User: The target is the protein with UniProt accession Q9K998: MAKEPLIRVLLIEDDPMVQEVNRMFVEKLSGFTIVGTTATGEEGMVKTRELQPDLILLDIFMPKQDGLSFIKQIREQYIDVDIIAVTAANDTKTIKTLLRYGVMDYLVKPFTFERLKAALTQYEEMFRKMQKEAELSQDSLDEMIKQKQAQANMDDLPKGLHAHTLQQVIERLEELDEPKSAEEIGRDVGLARVTVRRYLNYLESVGQVEMDLTYGSIGRPIQTYKLKQG

The starting design is a 90-residue minibinder: TPEVEDSIDRFEKMIDLLEEKLERAEENPDDPEKVKALEQVIIMLAILIVWLAEEAKSNPDDPEAVQRLKDLAERIRDLAKKIKELVKRS

The predicted pose of the binder on its target:
Amino acid sequence: MAKEPLIRVLLIEDDPMVQEVNRMFVEKLSGFTIVGTTATGEEGMVKTRELQPDLILLDIFMPKQDGLSFIKQIREQYIDVDIIAVTAANDTKTIKTLLRYGVMDYLVKPFTFERLKAALTQYEEMFRKMQKEAELSQDSLDEMIKQKQAQANMDDLPKGLHAHTLQQVIERLEELDEPKSAEEIGRDVGLARVTVRRYLNYLESVGQVEMDLTYGSIGRPIQTYKLKQG
Amino acid sequence: TPEVEDSIDRFEKMIDLLEEKLERAEENPDDPEKVKALEQVIIMLAILIVWLAEEAKSNPDDPEAVQRLKDLAERIRDLAKKIKELVKRS
């Protein structure tokens, strides 16, 4: 049985004690190795190019330099590295910004060991699958990446959702000129509002649908949905 | 096991350092960012101690390692109480 190569991790964290506990977490997991540690985003850029890590574990809360600025630089320079963000902040704006920059996951401190293990284990599973698929051809690899990012994966639906019904909801969303509520979409496709919200919540969770708050005539704002423009 | 003992030694060294730094911070609370960094280390180290204790108990029962980890858990719990009070005063 051939051993899988270790996933090479760069840690970026300005506090040396936090850096050491992050190292200890990662070292407890099989499948990973720490190839370097840095205290700043500037050093992080240099080490990323030098070491070519597979994964960066980035502490966003760095008093001297904003970790969001590091991610922005990585993406602007087209450096092909995966990032898992670690943050002390639980504010929605920061999290949305991280997701827009394509981080693989984010961890809000304090986090449980189970949360960290799950994030790294899920990353490892994806990493191994993509590595195996990359042995095909460049065209096949590009196609698989685009498909994973652009669609709800019909074969991996949560329990209680059906592919045919999901496709009906997607087709209705494609026909919309403006965002509509779950009730409106449900009427159009012949589904109860609760049922259609299950599908819309799934589509939002996989990045295909945007939810927004629309102010109606009376009372509380109404949740409306549309396909995410890509 | 040698790997478990090595981890316990590292945890103890970090707890020694945390105790020293927290004492200084209690006497001179002058940097809220340093206090927050100590808080994060204490929380994360507590999680690592629990994990290693579960491993030491499951993979051949090692009562000496389990006892050392219990002792470290008490020290980290005391640090957690102190840091919470310090954060409130900051």

How does it sit on the target?

Advisor: It has no reliably predicted position there. Every structure and binding outcome here is computed, and none comes from an assay. Each step makes substitutions in the current lead, the best binder so far, and is compared with it.

User: If you tried S7Y, R10Y and F11L in the binder, what would you anticipate?

Advisor: A decline in predicted binding. These substitutions put two bulky tyrosines on helix 1 and replace a phenylalanine with the smaller leucine. Neither version settles on the target, so contacts cannot explain the decline. The start remains the lead.

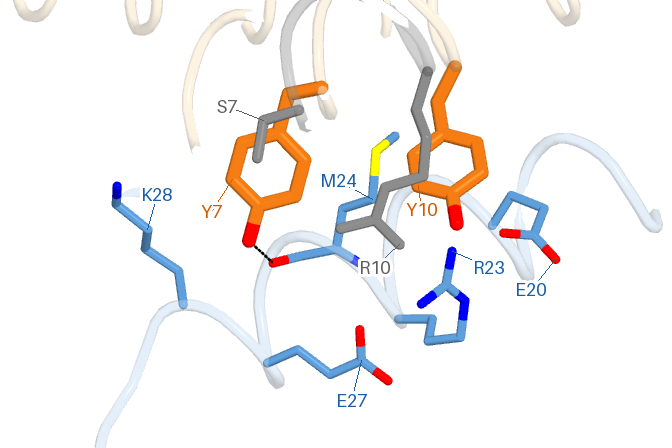
R10Y and S7Y with target Glu20, Arg23, Met24, Glu27 and Lys28, showing old side chains in gray, new ones in orange and target residues in blue. Dashes in these pictures mark polar contacts in a single prediction; some don't hold up in repeat predictions, and the text doesn't count them.

User: Would the R10E, L48M and W51Q variant hurt the binder's grip?

Advisor: Yes, it is predicted to weaken binding. It reverses a charge on helix 1, while helix 2 gains a flexible methionine and trades a large ring for a polar amide. Placement stays uncertain, leaving the cause unclear, and none is kept.

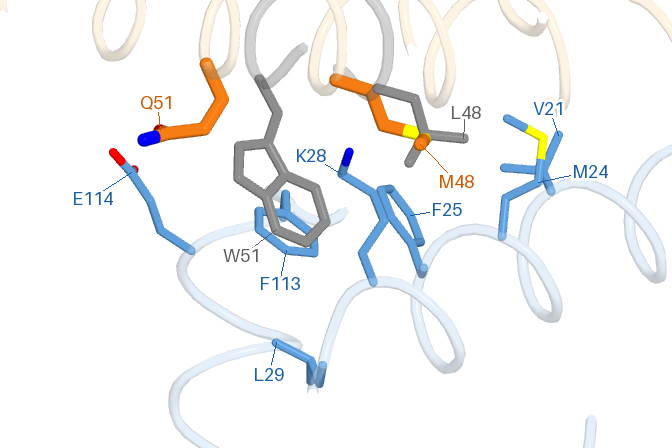
L48M and W51Q with target residues including Met24, Phe25, Lys28 and Phe113.

User: F11D, M14N and W51Y would impair recognition of the target. True?

Advisor: True, modelled recognition is impaired, and the set is dropped. Two nonpolar side chains on helix 1 become polar, which could remove useful greasy surface, but there is no dependable pose to check that against.

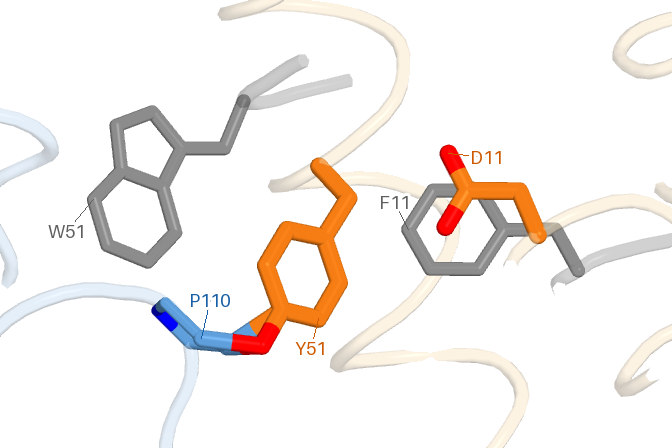
W51Y and F11D with target Pro110, the old binder laid onto the new pose.

User: Can you tell me whether S7L, F11L and A37R damage the interface?

Advisor: No, they are expected to benefit binding. The binder now takes a defined position. On helix 1, Leu7 rests against target Met24 and Lys28, and Leu11 also meets Met24. On helix 2, Arg37 forms a salt bridge with target Asp15. The leucines plausibly cover a nonpolar patch while arginine reaches a charge that alanine cannot, though the credit is shared. This becomes the current lead.

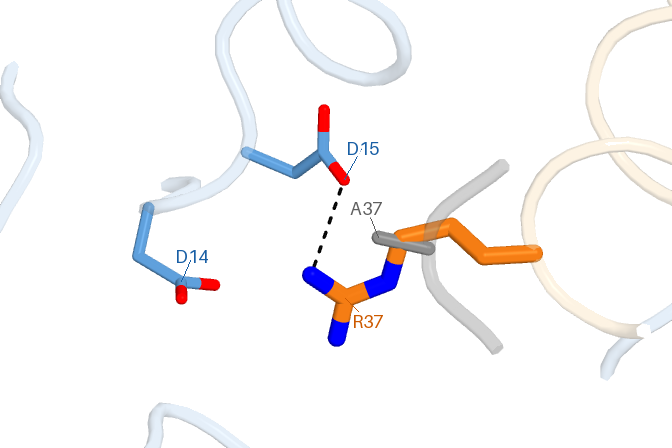
A37R with target Asp14 and Asp15.

User: Do L11R and R37A make the association less stable?

Advisor: Yes, it is predicted to be far less stable, and the defined pose disappears. A charge replaces the leucine lying against target Met24, and alanine cannot pair with target Asp15. Either could be responsible, and neither is kept.

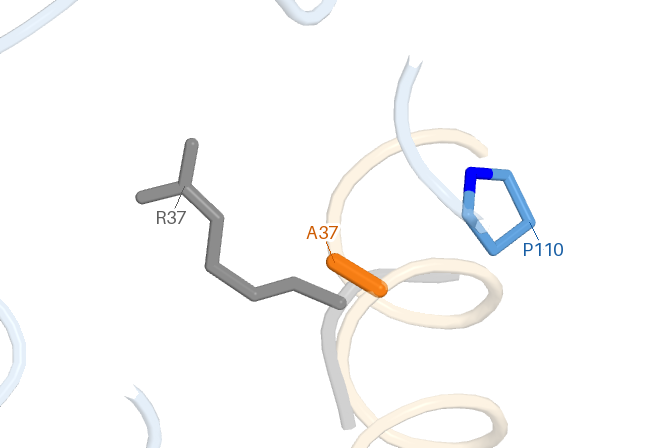
R37A with target Pro110, the old binder laid onto the new pose.

User: What would you anticipate from L7S, R37A and M44K?

Advisor: A large decline in computed binding, again without a settled position. Serine offers little to replace binder Leu7 against target Met24 and Lys28, and Asp15 loses its partner. Binder Met44, on helix 2, lies against target Val21, where lysine would probably bury a charge. The current lead stands.

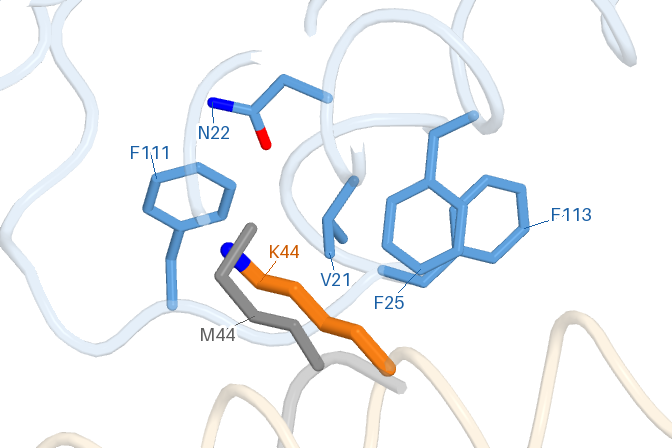
M44K with target Val21, Asn22, Phe25, Phe111 and Phe113.

User: Would V50R with W51Y hurt the binder's grip?

Advisor: No, the pair is predicted to improve it, and both helix 2 substitutions carry forward. Binder Tyr51 touches target Lys28 and Phe113, just as tryptophan does, and position 50 has no consistent target contact as valine or arginine. The contacts therefore don't explain the gain.

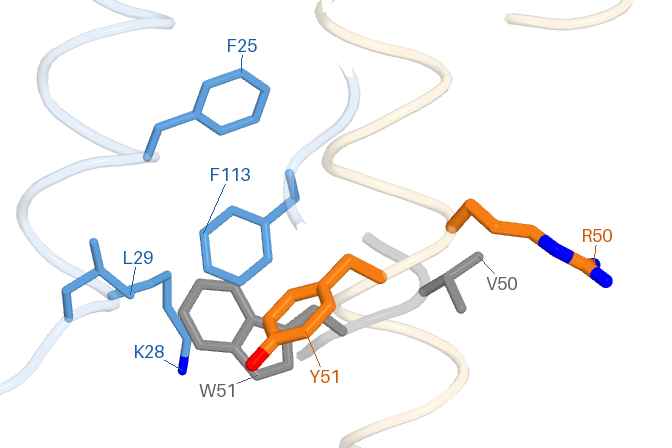
W51Y and V50R with target Phe25, Lys28, Leu29 and Phe113.

User: L48K with R50V would impair recognition. True?

Advisor: True, modelled recognition is severely impaired, and the binder has no clear placement. Its Leu48, on helix 2, sits against target Met24 and Phe25, a greasy surface that likely suits lysine poorly. Losing binder Arg50 may also contribute. Both substitutions are discarded.

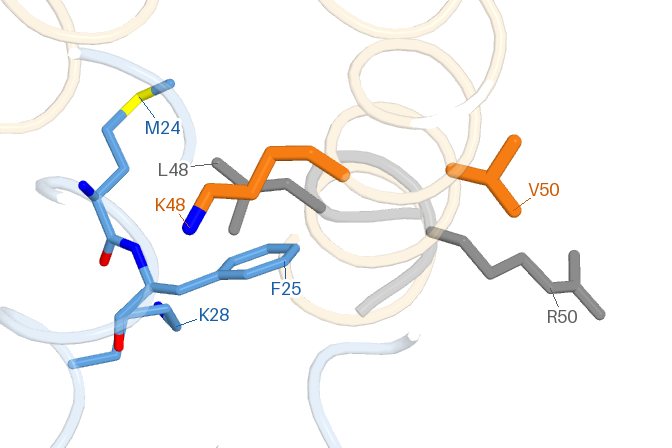
L48K and R50V with target Met24, Phe25 and Lys28.

User: Can you tell me whether Q40Y and V41M damage the interface?

Advisor: Yes, predicted binding suffers greatly, and the pose becomes uncertain. On the current lead's helix 2, Gln40 leans on target Lys109 and Val41 on target Met17. Both replacements are larger and may fit awkwardly, but their effects cannot be separated. The lead is unchanged.

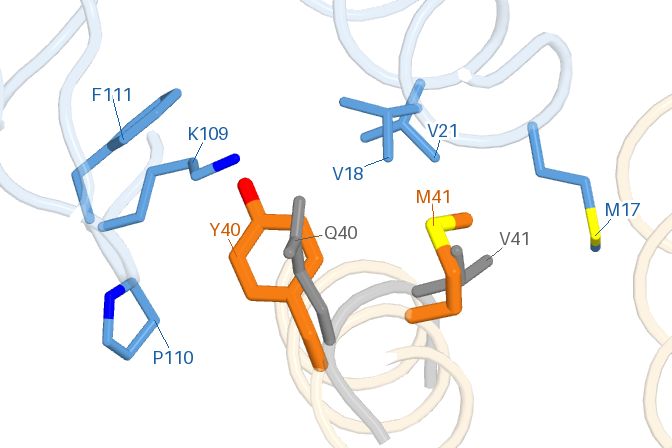
Q40Y and V41M with target residues including Met17, Val21, Lys109 and Pro110.

User: Do I47V and Y51R make the association less stable?

Advisor: Yes, computed stability falls, so neither is kept. On binder helix 2, Ile47 rests on target Thr112, whereas the shorter valine only grazes Thr112 and Phe113. Binder Arg51 keeps the Phe113 contact and forms a salt bridge with target Glu114, but loses tyrosine's contact with Lys28. Binder Met44 also shifts from target Val18 to Phe25 and Phe111. The new charge pair apparently does not make up for the lost packing.

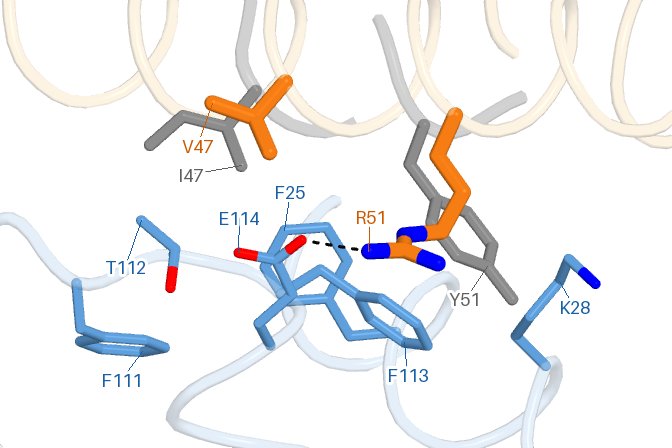
Y51R and I47V with target residues including Lys28, Thr112, Phe113 and Glu114.

User: If you tried R10H and R50V, what would you anticipate?

Advisor: A large decline in predicted binding. Binder Arg10, on helix 1, forms salt bridges with target Glu20 and Glu27 and touches Met24, although it lies near the like-charged Arg23. Histidine keeps Met24 but trades the bridges for hydrogen bonds to Glu20 and Arg23. Among other shifts, binder Leu7 leaves Met24 and binder Met14 reaches it. The lost bridges might matter, but so might Arg50, despite having no lasting target contact. The current lead keeps both arginines.

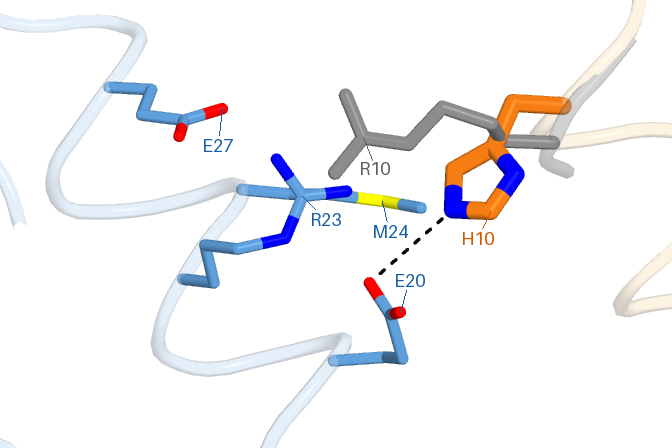
R10H with target Glu20, Arg23, Met24 and Glu27.

User: Would Q40W with I47S hurt the binder's grip?

Advisor: No, the predicted grip improves greatly. Where binder Gln40 meets only target Lys109, Trp40 spreads across the loop residues Ala88, Lys109 and Pro110. Binder Ser47 retains isoleucine's contact with target Thr112 and adds a hydrogen bond to the backbone of Phe113. A broad ring and a small hydroxyl seem to suit these spots, though neither is tested alone.

Elsewhere, binder Arg37 regains its bridge to target Asp15, binder Leu38 replaces Leu18 against target Met17, binder Met44 exchanges target Val18 for Phe25, and binder Leu48 leaves target Met24. This becomes the current lead.

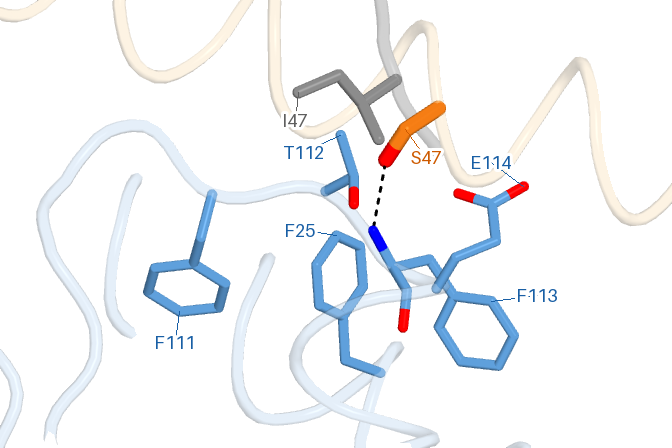
I47S with target Phe25, Phe111, Thr112, Phe113 and Glu114.

User: R10Y with Y51Q would impair recognition. True?

Advisor: True, recognition is expected to weaken. Binder Tyr10 lies against target Glu20 and Met24 without arginine's salt bridges. Binder Gln51 touches only target Phe113, whereas tyrosine also reaches Lys28 and Lys117, so reduced coverage is a plausible cost. Neighbouring contacts rearrange too, with binder Leu7 losing target Met24. Neither substitution stays.

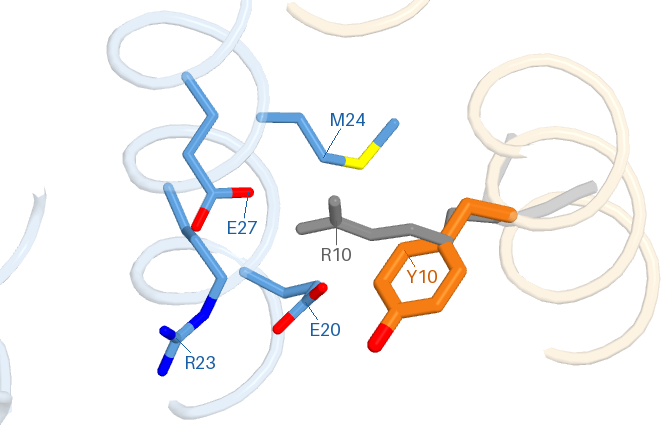
R10Y with target Glu20, Arg23, Met24 and Glu27.

User: Can you tell me whether R10E and L45M damage the interface?

Advisor: No, predicted binding holds about level, and the current lead stays. Binder Glu10 loses the salt bridges and the Met24 contact, placing a negative charge near target Glu20 and Glu27. On helix 2, Met45 touches target Val21 as leucine does. Binder Leu48 regains target Met24, while binder Leu17 and Tyr51 lose target Met17 and Lys28, respectively. These contacts don't explain the tolerance. Unless Met45 compensates, the Arg10 bridges seem to matter less than their chemistry suggests.

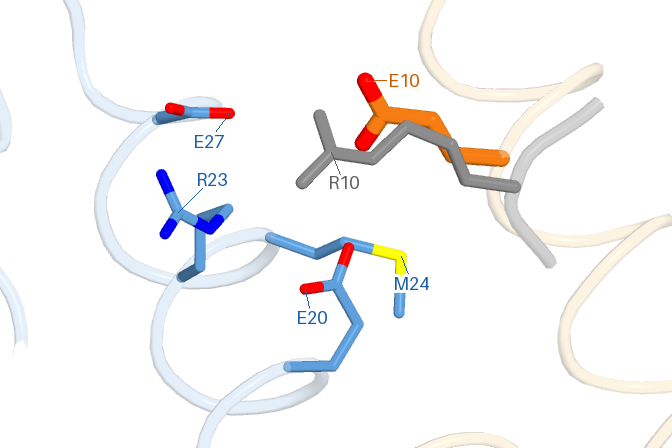
R10E with target Glu20, Arg23, Met24 and Glu27.

User: Which design is best overall?

Advisor: The one carrying S7L, F11L, A37R, Q40W, I47S, V50R and W51Y. It has a confidently modelled interface and is predicted to bind far better than the start.

Its sequence is: TPEVEDLIDRLEKMIDLLEEKLERAEENPDDPEKVKRLEWVIIMLASLIRYLAEEAKSNPDDPEAVQRLKDLAERIRDLAKKIKELVKRS

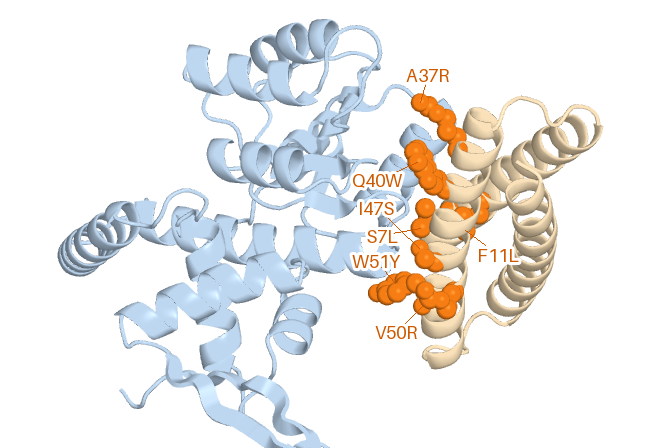
The whole final complex, with the target pale blue, the binder pale orange and side chains that differ from the start as orange spheres.

User: What does this target want from a binder?

Advisor: The predictions favor a nonpolar centre: binder Leu7 and Leu11 against target Met24, binder Val41 against target Met17, and binder Met44 and Leu48 over the patch around target Val21, Phe25 and Phe113.

Around it, they favor arginine at binder position 37 for target Asp15, tryptophan at 40 for Ala88, Lys109 and Pro110, a small hydrogen-bonding residue at 47 for the Phe113 backbone, and tyrosine at 51 for Lys28, Phe113 and Lys117. Binder Arg50 appears worth keeping although its role is unexplained, while a positive charge at binder position 10 is not clearly required.

They disfavor charges at binder positions 11, 44 and 48, alanine at 37, tyrosine at 40 paired with methionine at 41, and loss of the ring at 51. Because every step combines substitutions, each preference for a single position remains an inference.